Side-chain changes in a minibinder against a phage tail assembly chaperone

The target is a phage tail assembly chaperone protein (E, or 41 or 14) from Succinivibrionaceae, or possibly one domain of it: MSYLEQIKSLKFKISKVTVDGVDFYLRELSGKARIDFENEKDLQLRVLKMMHASLCDADGNLTEKPEDFNAFMESVPNKVLNALVNAFSALNITSETSLKN

The starting design is an 88-residue minibinder: SEEEEAAELEEEEGMEPDNVLLANLIRIYDIAQKFLAKARKSDNLEQARAITRKVQELKAQAEATDDTLEAIALVREALRLLRRYIAQ

Co-folded model of the target and the binder:
């Protein structure tokens, strides 16, 4: 991993979500990654794909590939899906609203 | 606006509660982008910070409850706060 890649990874915020004792982690998406999803016109599908792409391990290493989206959606209980989307949206509010003094 | 919420409630009639919750969580993500854009242009960041804190509290409460209808009400309250700020 290049120095630039390491620095970018360290700067992204990570959110932990625990559902029924199982830990999940979400990382902020880069501005480029967010732009790549803008071609998805369906708001729900776009947000779900973005949330899926933000899944990471505890160290912030992204763990999901785009081609696995459908399998992920088929395997995730609604309770977990809602918790992940809730955390994903909160992560964006916090990271975007670093409203400075 | 009240008109947006009324249309959304009508659309949600007959939907499973978990799907209603998901739809409203997604609406928060969408409206949050407009909220942030307006907040960055504001001369008074304290109001935007207070709304952000309250929205985060409401979302945390929605995550903590096992009552899906309660979670929906909490998320809709967060939506109202964000929309009110954008409209002013």

The site is largely helical. The binder's second helix lies across a hydrophobic patch that includes target Leu43, Val47, Val85 and Phe88, beside a polar row of target asparagines, Asn78, Asn82 and Asn86. The binder's third helix reaches target Ala83, Asn86, Ser89 and Leu99. All structures and binding effects described here are predicted by computation, and none is measured.

Each mutant is made from the best design so far, called the incumbent, and compared with it.

Q: What does Tyr29Gly/Lys59His do to the starting design?

A: The pair is predicted to destabilize the complex. Binder Tyr29, on the second helix, rests against target Val47, Met50, Phe88, Ser89 and Asn92, while Lys59, on the third, hydrogen-bonds to target Asn86 and Ser89. The mutant cannot be placed reliably on the target. Losing the aromatic ring is a plausible cause, but the two changes cannot be separated here.

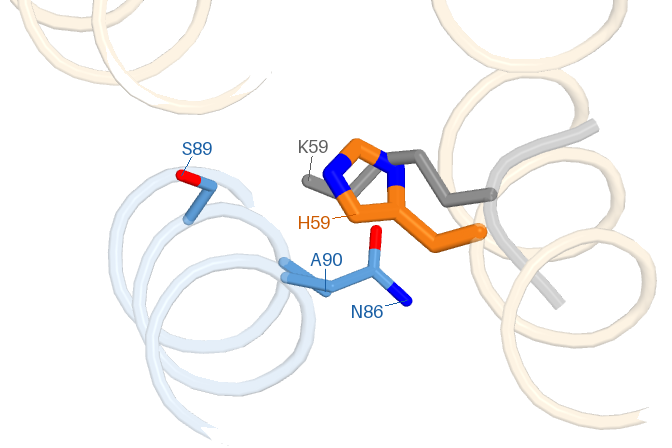
Lys59His is shown with the old side chain in gray, the new one in orange, and target Asn86, Ser89 and Ala90 in blue. Each close-up shows one of several predicted models, with close polar atoms joined by dashes; a bond that most other predictions lack is treated as absent in the text.

Q: How does Arg49Ala, on the third helix, fare?

A: The predicted effect is about neutral, and the incumbent stays. Arginine lies against target Leu99 and hydrogen-bonds to its backbone, whereas alanine only grazes that residue. These arginine contacts appear to add little, perhaps because water can satisfy the same polar groups.

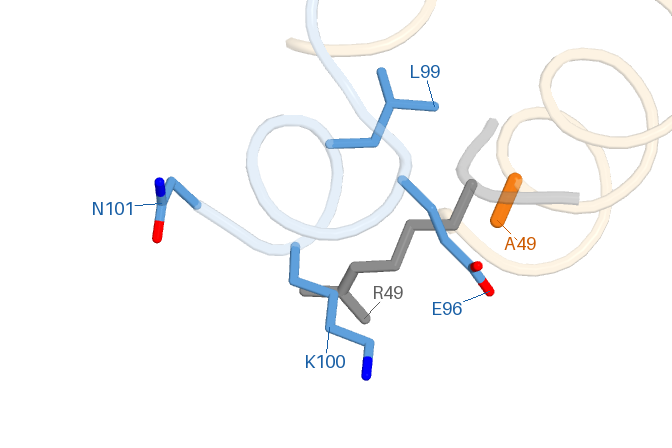
Arg49Ala is shown with target Glu96, Leu99, Lys100 and Asn101.

Q: What follows from Leu21Asn, on the second helix?

A: The predicted effect is negative. Binder Leu21 leans on target Asn82, and with asparagine in its place no dependable binding arrangement emerges. Leucine may supply a useful nonpolar surface even though its partner is polar.

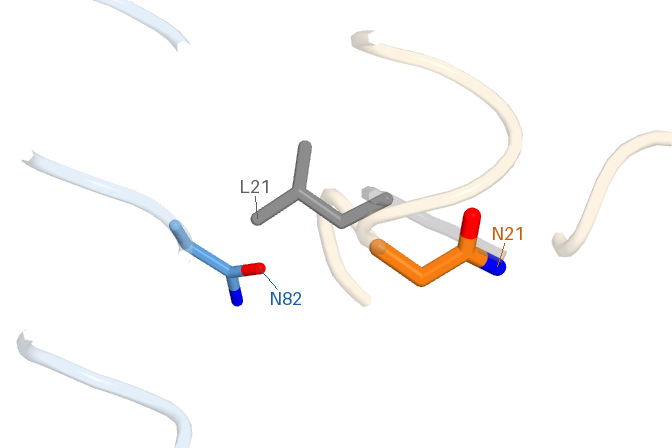
Leu21Asn is shown beside target Asn82.

Q: What happens with Asp18Pro?

A: This change is predicted to destabilize the complex greatly. Binder Asp18 sits early in the second helix, against target Asn78, and the mutant's position on the target is uncertain. Proline removes a charge and restricts the backbone, either of which could disturb this end of the interface.

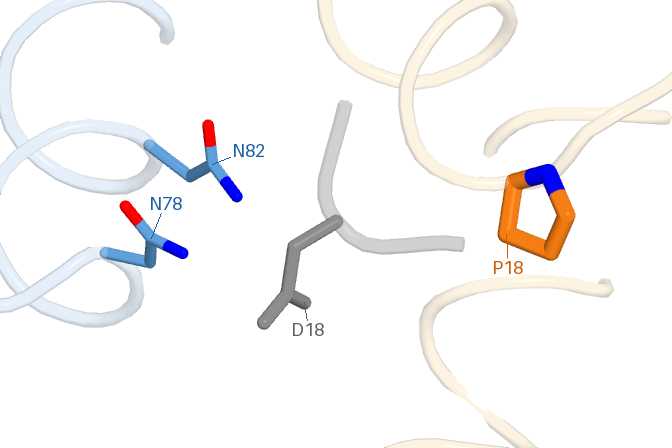
Asp18Pro is laid onto the earlier design's pose, near target Asn78 and Asn82.

Q: How does Leu22Ile compare with the incumbent?

A: Its predicted effect is negative. Binder Leu22, on the second helix, contacts target Val85, but the isoleucine mutant gives no trustworthy picture of its contacts. Although the two side chains are the same size, isoleucine branches next to the backbone and may fit the helix or the target less well.

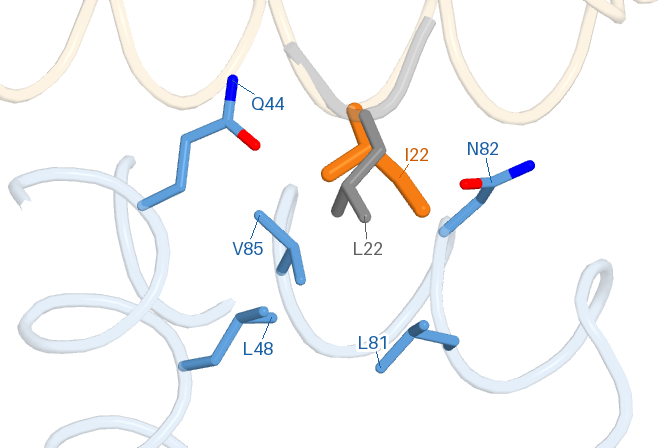
Leu22Ile is shown among target Gln44, Leu48, Leu81, Asn82 and Val85.

Q: What is the effect of Tyr29Ile?

A: A large destabilization is predicted. The binder's tyrosine spans the target surface from Val47 and Met50 to Phe88, Ser89 and Asn92, and without it the binder has no well-defined placement. Isoleucine is hydrophobic too, so the position probably depends on the reach or flat shape of tyrosine.

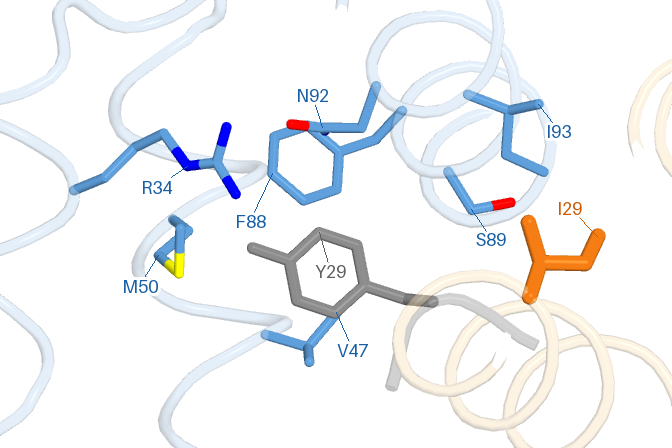
Tyr29Ile is overlaid on the earlier pose, with target residues including Val47, Met50, Phe88 and Asn92.

Q: What does Leu25Ile do?

A: It is predicted to destabilize the complex, so the starting design remains the incumbent. Binder Leu25, on the second helix, lies against target Asn82 and Asn86. The mutant's contacts are unresolved, but branching close to the backbone may again be a poor fit.

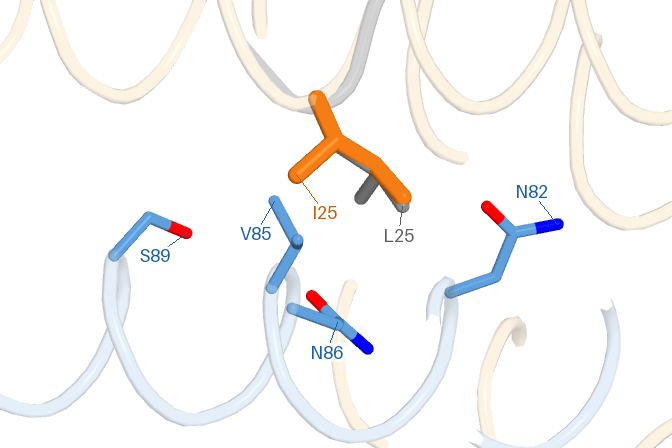
Leu25Ile is laid onto the earlier pose beside target Asn82, Val85, Asn86 and Ser89.

Q: How does Thr52Trp, on the third helix, fare?

A: It is predicted to stabilize the complex greatly and becomes the incumbent. Threonine scarcely reaches target Ile93, whereas tryptophan presses against it, probably burying more nonpolar surface.

Contacts also shift elsewhere. Binder Leu22 now meets target Leu81 and Asn82, and the backbone of binder Ala23 hydrogen-bonds to target Gln44. Binder Lys59 gives up its packing and its own backbone's hydrogen bond with target Asn86, along with its bond to Ser89. The benefit may therefore reflect a reseating of the binder as well as the new ring.

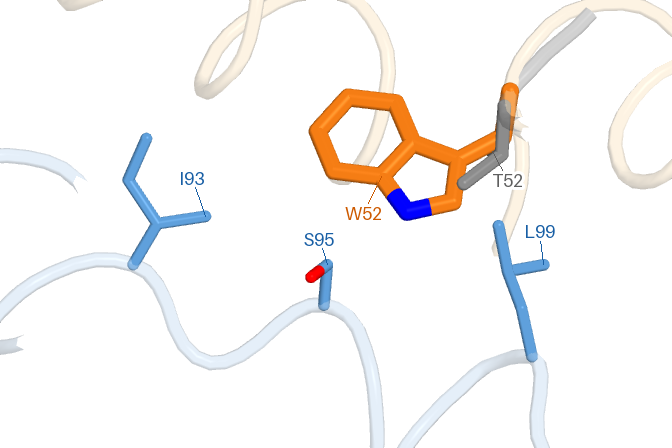
Thr52Trp is shown with target Ile93, Ser95 and Leu99, with the old binder laid onto the new pose.

Q: What comes of Asn19Ser/Ile31Leu, both on the second helix?

A: The predicted effect is positive, and both changes are carried forward. Serine hydrogen-bonds to target Asn78, as asparagine does, and neither residue at binder position 31 touches the target consistently. The backbones of binder Asp18 and Leu22 gain hydrogen bonds to target Asn82, and binder Trp52 meets target Glu96. A shorter side chain might allow a closer approach, and leucine might steady the helix, but neither change can be credited alone.

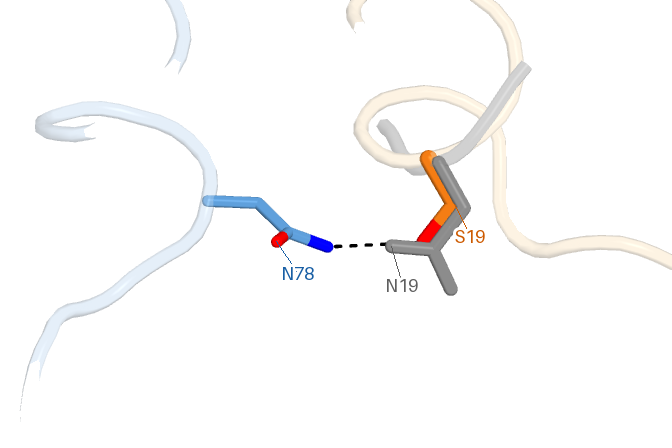
Asn19Ser is shown beside target Asn78.

Q: What happens with Asp30Thr?

A: The mutant is predicted to destabilize the complex. Binder Asp30, on the second helix, rests on target Leu43, while threonine only brushes Leu43 and Val47. Binder Ile26 also loses target Leu43, and binder Trp52 loses target Glu96. A new contact between binder Arg49 and target Asn101 apparently fails to make up for the looser packing.

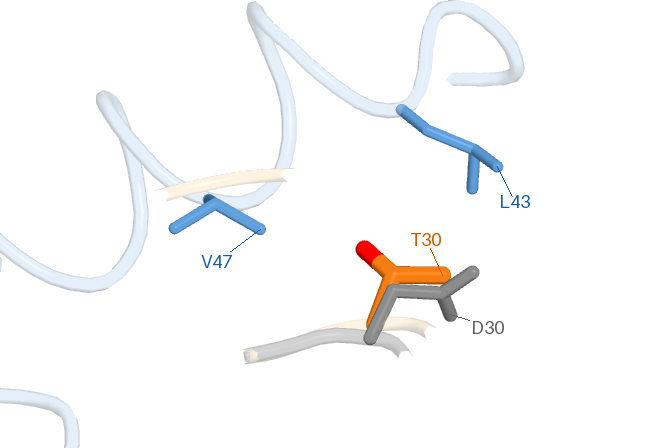
Asp30Thr is shown with target Leu43 and Val47.

Q: How does Ser19Thr compare with the incumbent?

A: The predicted effect is strongly negative. Serine's hydrogen bond to target Asn78 disappears, and threonine lies against target Gln44 instead. The backbone of binder Ala23 also loses its bond to Gln44. The added methyl group seems enough to upset the polar contacts at this end of the helix.

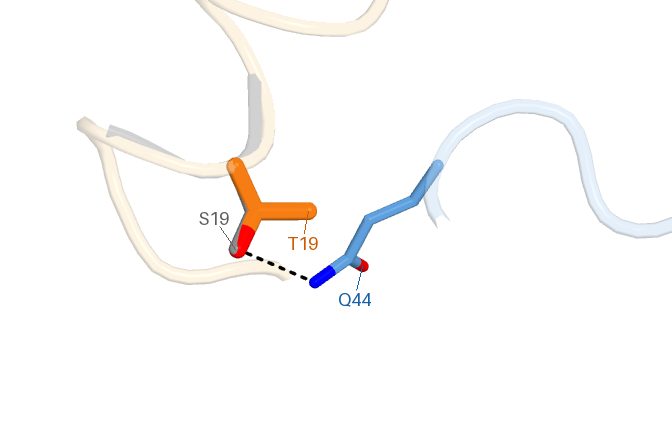
Ser19Thr is shown near target Gln44, with the old binder laid onto the new pose.

Q: What is the effect of Asp18Leu?

A: Leucine here is predicted to destabilize the complex severely. In the incumbent, Asp18 touches target Asn78 and bonds through its backbone to target Asn82, while the mutant has no reliable bound arrangement. Since helix-friendly leucine fares badly as proline does, the small, charged aspartate side chain itself probably matters.

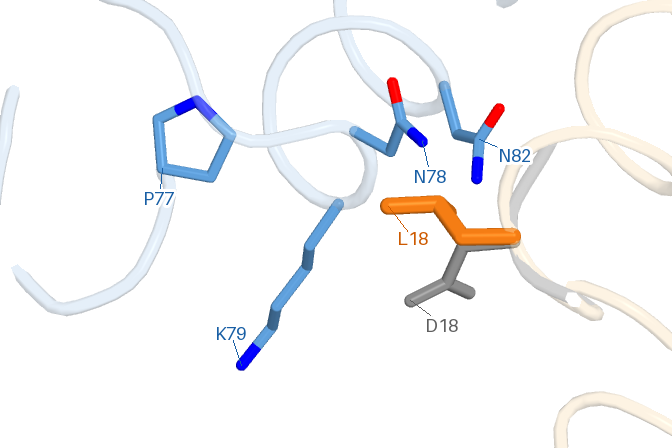
Asp18Leu is overlaid on the earlier pose near target Pro77, Asn78, Lys79 and Asn82.

Q: What does Ile28Trp, on the second helix, do?

A: It is predicted to stabilize the complex, and this mutant takes over as the incumbent. Isoleucine makes no lasting contact with the target, but tryptophan reaches target Ser89 and Ile93. Binder Lys59 gains a hydrogen bond to target Asn86, while binder Trp52 loses touch with target Glu96. The larger ring plausibly helps by widening the packed area around Ile93.

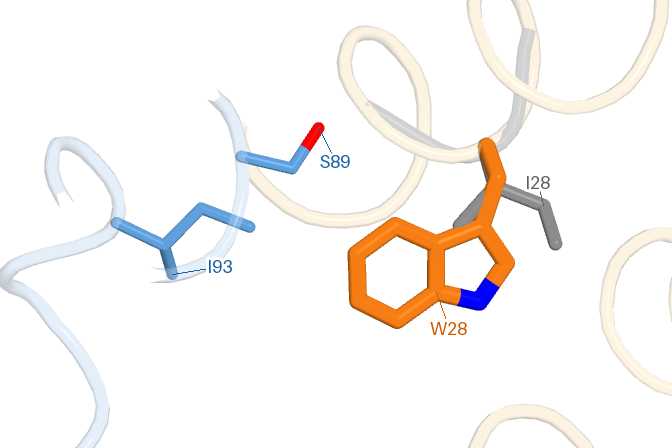
Ile28Trp is shown with target Ser89 and Ile93.

Q: What follows from Arg40His, late in the second helix?

A: Predicted stability is essentially unchanged, and the change is not kept. Arginine hydrogen-bonds to target Ser95, and histidine bonds to target Ser98 instead. This looks like an even trade of polar partners.

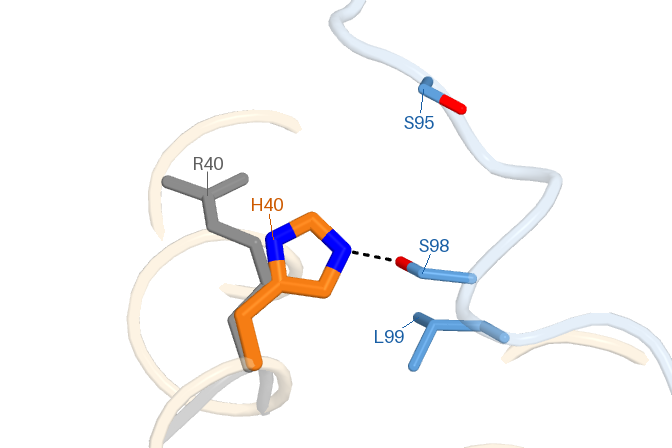
Arg40His is shown with target Ser95, Ser98 and Leu99.

Q: How does Gln33Leu fare?

A: The predicted effect is roughly neutral, so glutamine stays. From the second helix it only skims target Arg34, Asn92 and Ile93, and leucine likewise makes glancing contact with Arg34 and Ile93. Binder Arg49 gains a hydrogen bond to the backbone of target Lys100, without evident benefit. Extra hydrophobicity probably offers little where a side chain is so lightly engaged.

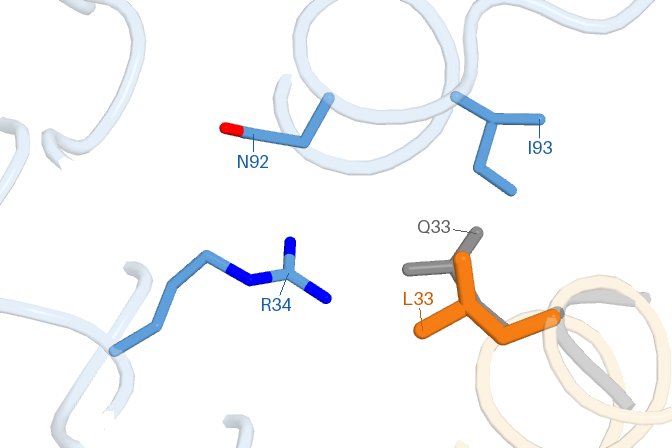
Gln33Leu is shown with target Arg34, Asn92 and Ile93.

Q: What comes of Ser19Asn/Leu25Asn?

A: Together they leave predicted stability about level, and the incumbent is retained. Binder Asn19 keeps the hydrogen bond to target Asn78, and Asn25 replaces leucine's packing against target Asn82 and Asn86 with hydrogen bonds to them. Binder Ile26 gains contact with target Val85 and binder Gln33 with target Ile93, while binder Leu22 loses target Leu48. Amide pairing may substitute for packing at position 25, although the two changes could also offset each other.

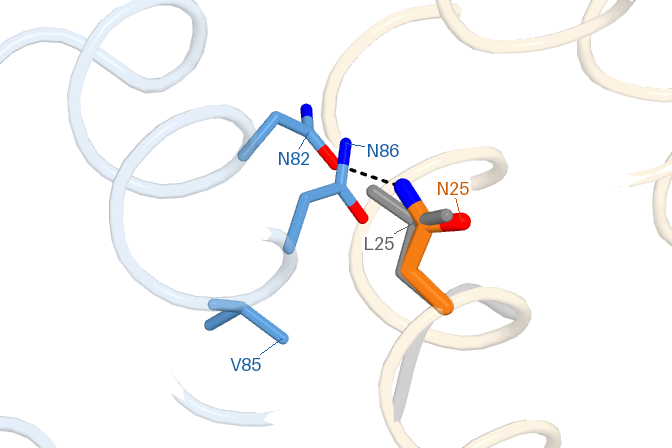
Leu25Asn is shown with target Asn82, Val85 and Asn86.

Q: What happens with Ser19Tyr?

A: A strongly negative effect is predicted. Serine hydrogen-bonds to target Asn78, whereas tyrosine hardly makes contact with it. Tyrosine also carries a hydroxyl, but its ring probably holds that group too far out to serve the same partner.

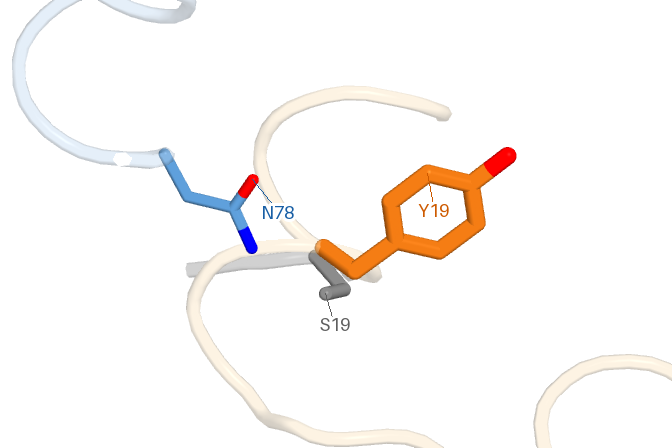
Ser19Tyr is shown beside target Asn78.

The best design overall carries Asn19Ser/Ile28Trp/Ile31Leu/Thr52Trp. It is predicted to form a far more stable complex than the starting design, and its interface is modelled with confidence.

Its sequence is: SEEEEAAELEEEEGMEPDSVLLANLIRWYDLAQKFLAKARKSDNLEQARAIWRKVQELKAQAEATDDTLEAIALVREALRLLRRYIAQ

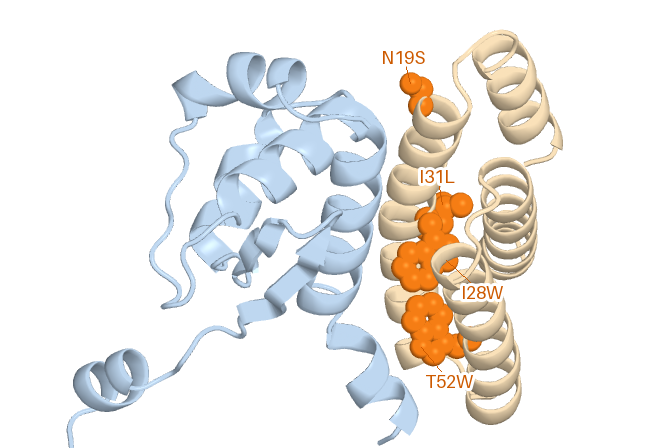
The whole final complex is shown with the target in pale blue, the binder in pale orange, and the side chains that differ from the start as orange spheres.

Against this target, the predictions favor a hydrophobic and aromatic face on the binder's second helix. Binder Leu22 and Ile26 together cover target Leu43, Val47, Leu48, Leu81 and Val85, while binder Tyr29 spans target Val47, Phe88, Ser89 and Ile93. Tryptophans at binder positions 28 and 52 extend this surface, and in the final model Trp28 lies against target Ser89 and Ile93 and Trp52 against target Leu99.

Along the target's asparagine row, the predictions favor aspartate at binder position 18 and a compact residue at 19 that keeps the hydrogen bond to target Asn78, as serine and asparagine do. Leucine suits binder positions 21 and 25, with asparagine a possible alternative at 25, seen only alongside Ser19Asn. Farther along, aspartate is preferred to threonine at binder position 30, while positions 33, 40 and 49 tolerate the changes tried.

The predictions argue against isoleucine at binder positions 22, 25 and 29, asparagine at 21, proline or leucine at 18, and threonine or tyrosine at 19. Across this interface they favor a close match in shape as well as in chemistry.